Mutations in a minibinder designed against MbtK

The target is the lysine N-acyltransferase MbtK from Bacillaceae, or possibly one domain of it.

Target sequence: MAFECSITEESGRTISFRPVNEEDVPILHKWMHQKHIYPFWKLNLPLEEIKIWVKNSISSRHKRVFMGYLNDEPVCYVIGYDVRQDPIRHFYSIEPRDMGMHLLIGPRRLLNKEDGETIIRAMTWFLFEKFGANRMIGEPDYRNRIVIPILKKLGANVVKEIQINEKRAKLVIANRNEFHQNISDSNITSSFHLLNSPDHEWEVFNEAVKHGSS

The site combines target helix residues W41, E49, I52, W53 and N56, strand residues K63, I79, Y81, H102 and I164, and loop residues K42, L43, L45, P46, D86, E139, N165 and E166. The 71-residue binder meets it with an N-terminal loop and two helices.

Starting binder: MAPFTFEDLKSIAEARGYYLLRRGEFYYLAAKKDVENPEEVPREKLRRLARISDVSEEDSRRFLLRELRKR

Predicted structure:
């Protein structure tokens, strides 16, 4: 499966993303059973059920799903999704080209400020550039002491705390222009490359003026 | 948003030979072999699982998956 981007750090480490495929089922199944993952994702399911979930995720018209790599190692799973088809729509005012996102970092060793920042920065850049999103919408668990400070450092705003069913979360919004300005103003020497054509025509973004779409 | 949805649950049920349905205030299963149209399932072919309001959305996923595994 061809990679869609390459972000190379000064250190020589490369972060890359590619579409998920069915060969990813074993590692996704493994990650979902990890102690740092299953309390939050609650997908510690039998292999055959993960396979169904992965197939549905790949074919969905309302989300795009990616595997992220650090060099040759798969390290994360990324969802970009249609906020208008999601319960998050009840908690804020949707604007044109808003994109929701979820991130799962598989290896526990990478759950730290430095590696988390590298992965989150790369993912955020990729989703903005690949899809032409104007804002990225996140809902990290309120207890996430790693991700929330990283998002703020990258220029995102913590808007409020929300309750989505049984989840207490912080509603976090990253603006495209503020994110790029933040990278430009920083001492970061990473290089960022899209390797495939942008998908700015994903229909879900072009329906922002239509309310109550069922 | 949960990355795992009711549509995923429906797909899992269908792979096991069942329609997973919301009718009124309840979740139901209906064996696919017993019905021609999942929108018009006779009441005697519905297996009632739980009241929708009695199970949180996250707990609904765990509960419904457990019921599907029982057969």
């Amino acid at each position: 499966m061809a990679f869609e981007c390459s972000i190379t750090e000064e250190s020589g480490r490369t972060i890359s993303f590619r579409p998920v495929n069915e060969e990813d089922v074993p590692i996704l199944h493994k990650w979902m059973h990890q102690k740092h993952i299953y309390p939050f994702w609650k997908l510690n399911l039998p292999l055959e059920e993960i396979k169904i979930w992965v197939k549905n995720s790949i074919s969905s018209r309302h989300k795009r799903v990616f595997m992220g790599y650090l060099n040759d190692e798969p390290v994360c799973y990324v969802i970009g999704y249609d906020v208008r088809q999601d319960p998050i729509r009840h908690f804020y005012s949707i604007e044109p080209r808003d994109m929701g996102m979820h991130l799962l970092i598989g290896p526990r060793r990478l759950l730290n400020k430095e590696d988390g920042e590298t992965i989150i920065r790369a993912m955020t850049w990729f989703l903005f550039e690949k899809f032409g999103a104007n804002r990225m919408i996140g809902e990290p668990d309120y207890r996430n002491r790693i991700v929330i400070p990283i998002l703020k450092k990258l220029g995102a705003n913590v808007v409020k705390e929300i309750q989505i069913n049984e989840k207490r979360a912080k509603l976090v919004i990253a603006n495209r222009n503020e994110f790029h300005q933040n990278i430009s103003d920083s001492n970061i020497t990473s290089s960022f490359h899209l390797l495939n054509s942008p998908d700015h025509e994903w229909e879900v973004f072009n329906e922002a003026v239509k309310h109550g779409s069922s | 948003m949960a990355p795992f949805t009711f549509e995923d649950l429906k797909s899992i049920a269908e792979a096991r030979g069942y329609y997973l349905l919301r009718r009124g205030e309840f979740y139901y299963l209906a064996a696919k072999k017993d019905v021609e149209n999942p929108e018009e399932v006779p009441r005697e072919k519905l297996r009632r699982l739980a009241r929708i309001s009695d199970v949180s959305e996250e707990d609904s996923r765990r509960f419904l998956l457990r019921e599907l595994r029982k057969r």

All structures and binding changes are computed for each variant, not measured. Each round mutates the best binder so far, called the reference, which is initially the starting design.

Round 1. With R69W, predicted binding comes out weaker than for the reference. In binder helix 2, R69 lies against target P46 and forms a salt bridge with target E49. Tryptophan cannot supply that charge, a likely reason for the decline, although the variant has no reliable pose to inspect. R69 stays.

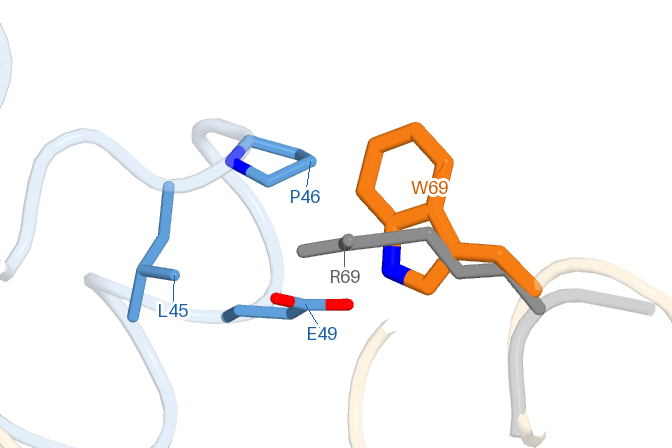
R69W (old side chain gray, new orange) overlaid on the reference pose, with target L45, P46 and E49 in blue. In every panel, a dashed line is a polar contact in that particular model; only those that persist from model to model count as bonds in the text.

Round 2. In the presence of R66E, modelled binding appears enhanced. Neither side chain at this helix 2 position touches the target consistently. Elsewhere, the backbone of binder M1 gains a hydrogen bond to target D86, while binder E58 comes near the like-charged target E166. The benefit is presumably indirect, and this variant becomes the reference.

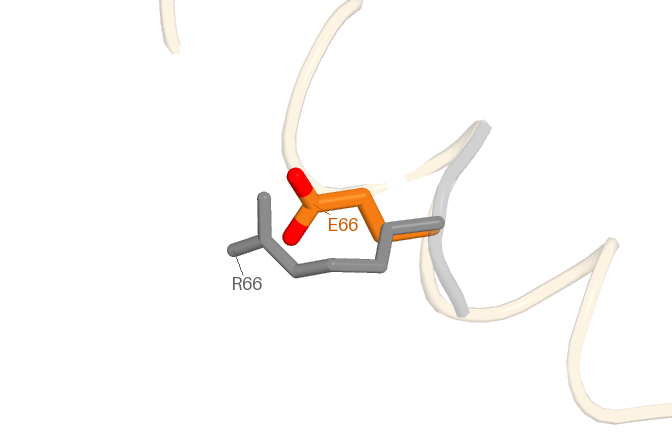
R66E, with no target residue near enough to draw.

Round 3. Swap in E7S, D8H and E57D, and the design ends up a much weaker predicted binder. In helix 1, binder E7 only grazes target N56, whereas D8 hydrogen-bonds to it and rests on target W53. In helix 2, binder E57 hydrogen-bonds to target N165. An imidazole at 8 or a shorter acid at 57 could upset these bonds, but the variant's placement is uncertain and the effects cannot be separated. None is kept.

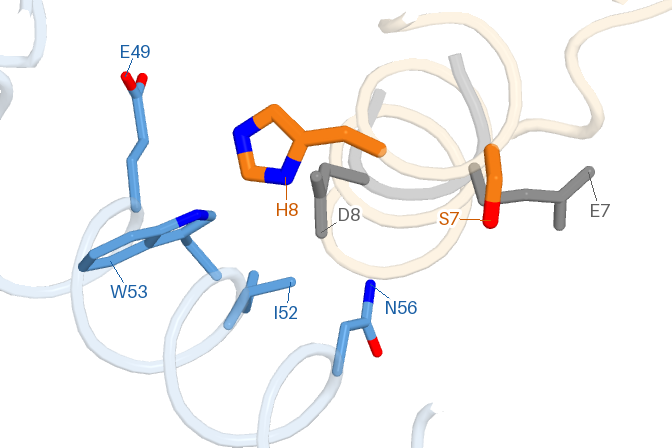
D8H and E7S overlaid on the reference pose, with target E49, I52, W53 and N56.

Round 4. Carrying S11A, the binder forms a computed interaction far weaker than that of the reference. Alanine removes the helix 1 hydroxyl that hydrogen-bonds to target N56, and no dependable pose emerges. Whether that bond alone accounts for so large a change is unclear. The reference stands.

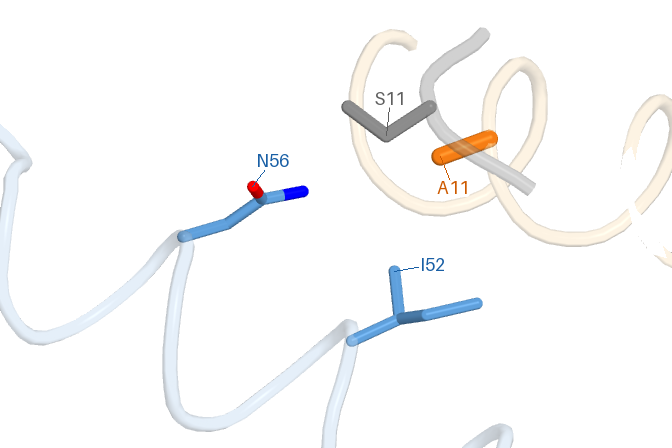
S11A beside target I52 and N56.

Round 5. With P3K, I12L and E58D, predicted binding comes out far weaker. Binder P3, in the N-terminal loop, sits on target W41, and its backbone hydrogen-bonds to target W53 and K63. Binder I12 in helix 1 packs against target E49 and I52, and E58 in helix 2 pairs with target K42. Trading a rigid proline for a flexible, charged lysine may unsettle the loop, but no mutation is isolated and the pose is unresolved. The set is dropped.

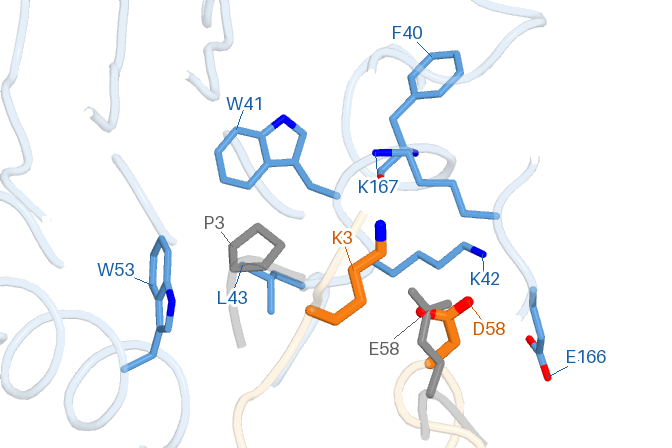
P3K and E58D overlaid on the reference pose, with target F40, W41, K42, L43, W53, E166 and K167.

Round 6. In the presence of E7D, I12M and R16S, modelled binding appears greatly diminished, with no trustworthy pose. All three lie in helix 1. Binder E7 and R16 only brush target N56 and E49, respectively, while I12 fits against target E49 and I52. Flexible methionine may fill that space less well than branched isoleucine, though the other two mutations could contribute. All are discarded.

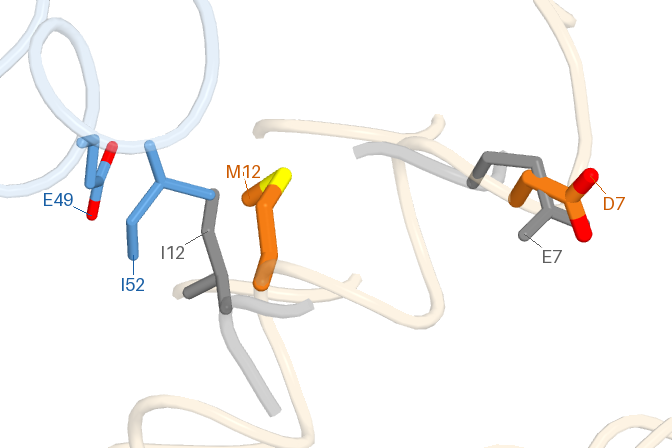
I12M and E7D overlaid on the reference pose, with target E49 and I52.

Round 7. Swap in D8E, I12M and E57A, and predicted binding ends up much weaker. The mutations lengthen the acid that bonds to target N56, replace the isoleucine against target I52, and remove the carboxylate that bonds to target N165. Any of these could matter, and the variant cannot be placed reliably. The reference is unchanged.

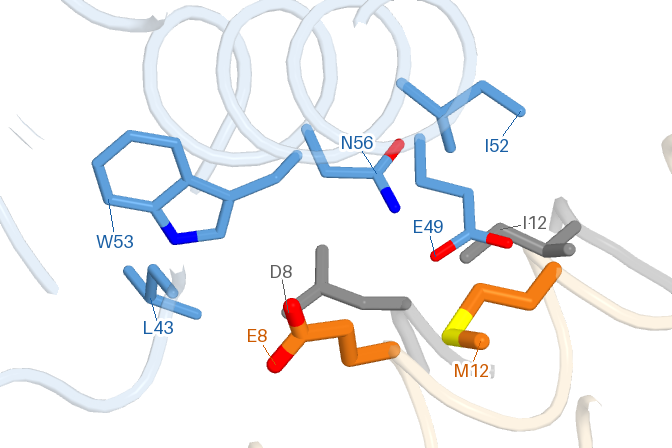
D8E and I12M overlaid on the reference pose, with target L43, E49, I52, W53 and N56.

Round 8. Carrying S11A, A50L and E58D, the binder forms a stronger computed interaction than the reference does. Binder A11 gives up the hydrogen bond to target N56 and lightly touches it and target I52. Position 50, in strand 3, makes no stable target contact before or after. Binder D58 preserves both the salt bridge to target K42 and the proximity to target E166. These contacts do not explain the gain, but the contrast with round 4 suggests that the effect of S11A depends on its context. All three mutations enter the reference.

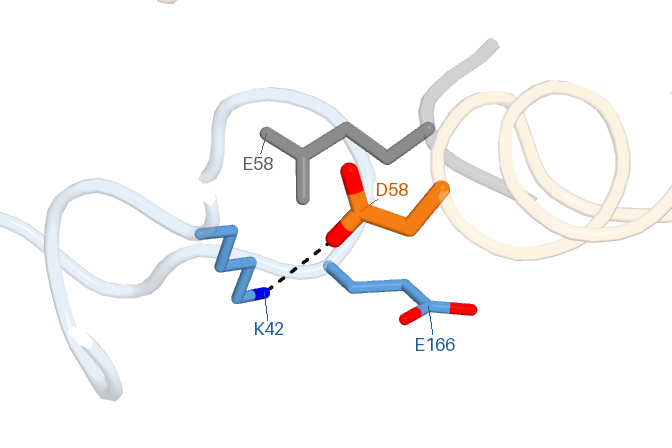
E58D with target K42 and E166.

Round 9. With S56L, predicted binding comes out far weaker. Binder S56, in the loop before helix 2, contacts and hydrogen-bonds to target E166. Leucine would put a larger, nonpolar group beside that carboxylate, which plausibly explains why no clear pose is found. Serine is retained.

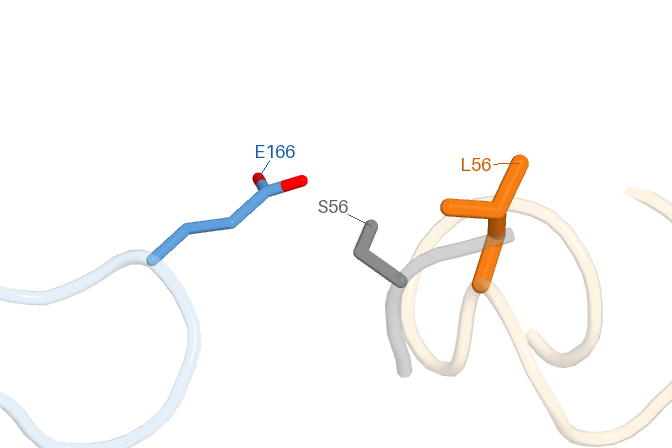
S56L overlaid on the reference pose, with target E166.

Round 10. In the presence of F4M, modelled binding appears sharply diminished. Binder F4, in the N-terminal loop, packs against target L43, L45 and W53, whereas methionine reaches only L43. Backbone hydrogen bonds from binder M1 to target D86 and from binder P3 to target K63 also disappear. The aromatic ring thus seems both to fill a hydrophobic patch and to position the loop, and F4 stays.

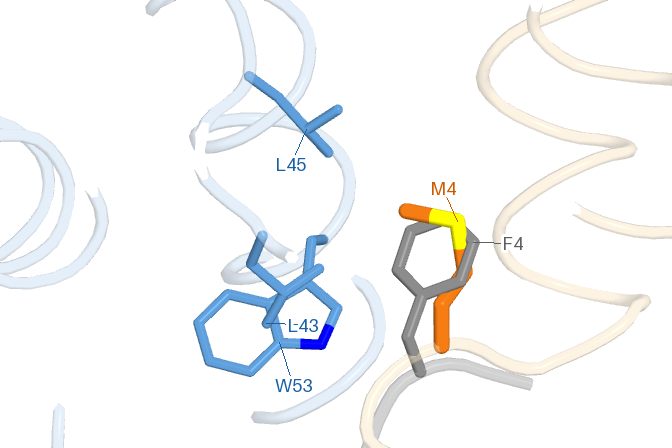
F4M with target L43, L45 and W53.

Round 11. Swap in M1N, A11Q and D59H, and the design ends up a far weaker predicted binder, without a convincing pose. Binder M1 lies on target P87, with backbone hydrogen bonds to target D86, H102 and E139. Asparagine offers less nonpolar surface there, and glutamine at 11 adds bulk near target I52 and N56. D59H removes a helix 2 acid close to target E166, but any relief of repulsion does not rescue the combination. None is carried forward.

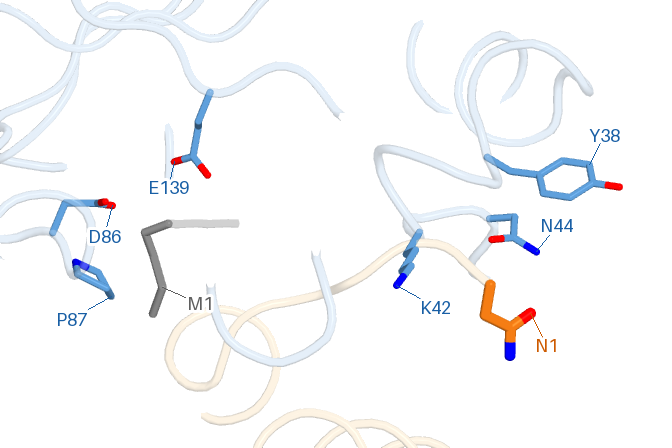
M1N overlaid on the reference pose, with target Y38, K42, N44, D86, P87 and E139.

Round 12. Carrying R16N, the binder forms a much weaker computed interaction, and its placement becomes uncertain. Binder R16 now makes only marginal contact with target E48, too little to explain the drop. Asparagine's short reach or poor helix propensity may be responsible. The mutation is dropped.

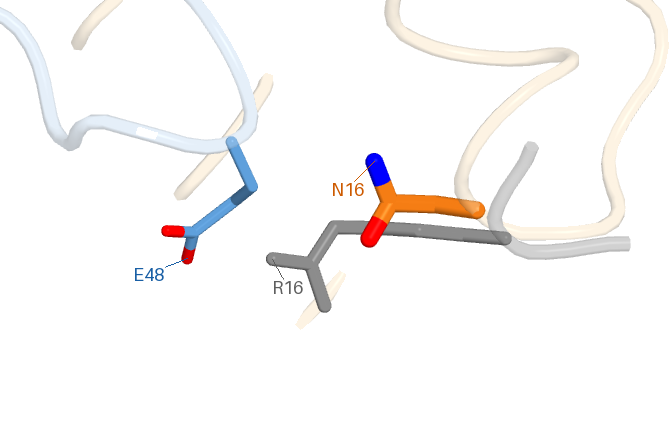
R16N overlaid on the reference pose, with target E48.

Round 13. With L65I, predicted binding comes out far weaker, again without a reliable pose. Binder L65 only skims target L45 and E49, so direct contacts offer little explanation. Beta-branched isoleucine may fit less well within helix 2. Leucine is kept.

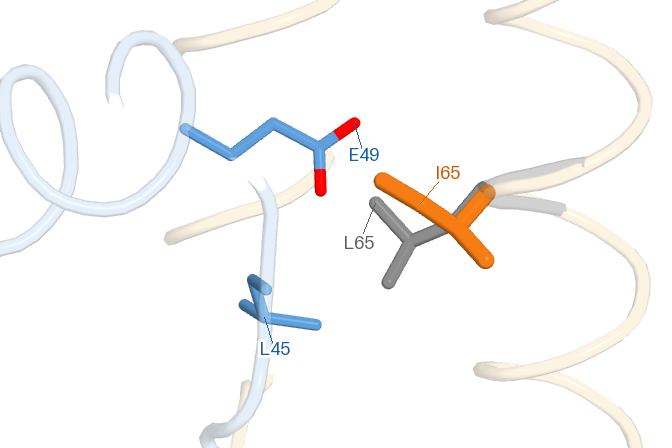
L65I overlaid on the reference pose, with target L45 and E49.

Round 14. In the presence of R16Y, modelled binding appears enhanced. Where arginine grazes target E48, tyrosine lies against target E49 and hydrogen-bonds to it. A broad ring bearing a hydroxyl can serve both roles, which probably underlies the gain. Binder D8 also picks up packing against target W53, while F4 loses its contact with target L45. This variant becomes the reference.

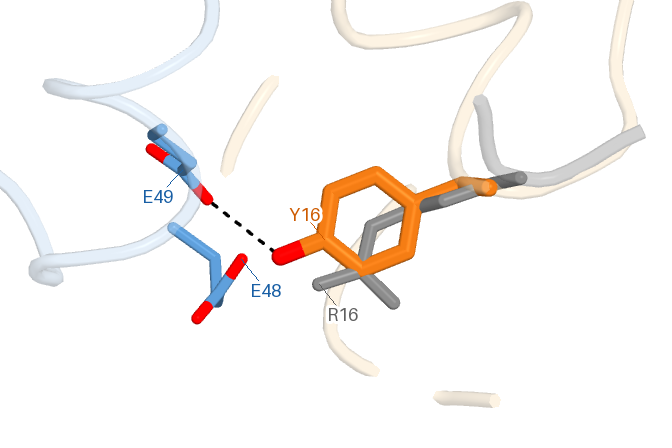
R16Y with target E48 and E49.

Round 15. Swap in E40N and the design is predicted to bind about as well as the reference. This binder loop position has no lasting target contact with either side chain. Binder D59 is no longer close to target E166, and binder R61 loses a hydrogen bond to the backbone of target K42, changes that may offset each other. The mutation is not adopted.

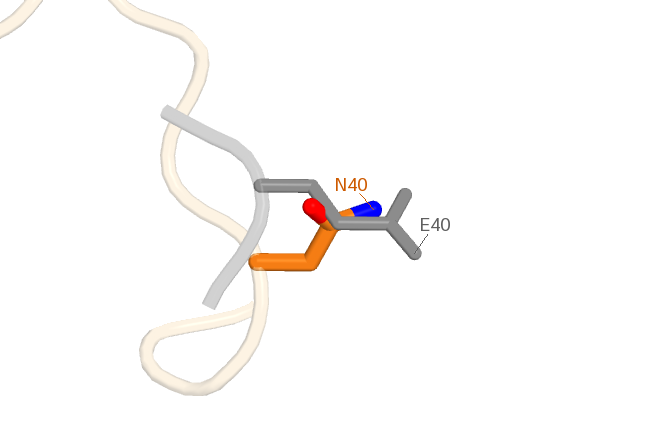
E40N, with no target residue within drawing range.

The best design is that of round 14, carrying S11A, R16Y, A50L, E58D and R66E. Its interface is modelled with confidence, and its predicted binding is far stronger than that of the starting design.

Final binder: MAPFTFEDLKAIAEAYGYYLLRRGEFYYLAAKKDVENPEEVPREKLRRLLRISDVSEDDSRRFLLEELRKR

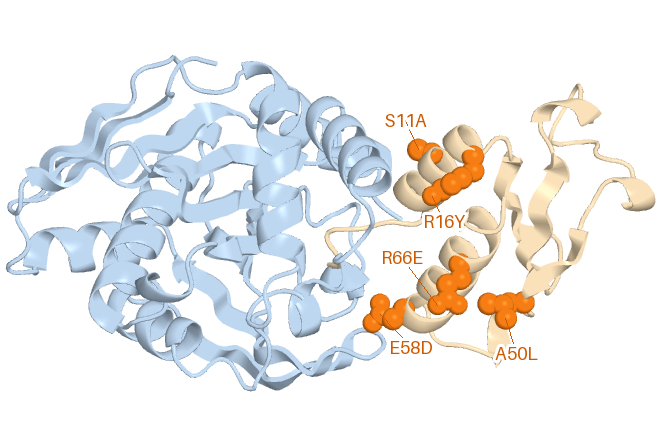
The final complex, with the target pale blue, the binder pale orange and side chains that differ from the start as orange spheres.

The predictions favor a binder whose N-terminal loop lies along the target's nonpolar and aromatic residues, with M1 on target Y81, P3 on target W41 and I79, and an aromatic F4 on target L43 and W53, supported by backbone hydrogen bonds. In helix 1, they favor tyrosine at 16 against target E49. Binder D8 bonds to target N56, and I12 and A15 cover target I52, although the side-chain preferences at 1, 3, 8 and 12 rest only on combined mutations, and position 15 is untested.

Around helix 2, the preferred contacts are largely polar: a small hydroxyl at 56 for target E166, a hydrogen-bonding side chain at 57 for target N165, an acid at 58 for target K42, and arginine at 69 for target E49. The individual changes to avoid, as modelled, are methionine at 4, asparagine at 16, leucine at 56, isoleucine at 65 and tryptophan at 69. Alanine at 11 is favored only alongside A50L and E58D, and glutamate at 66 is favored despite making no consistent contact with the target.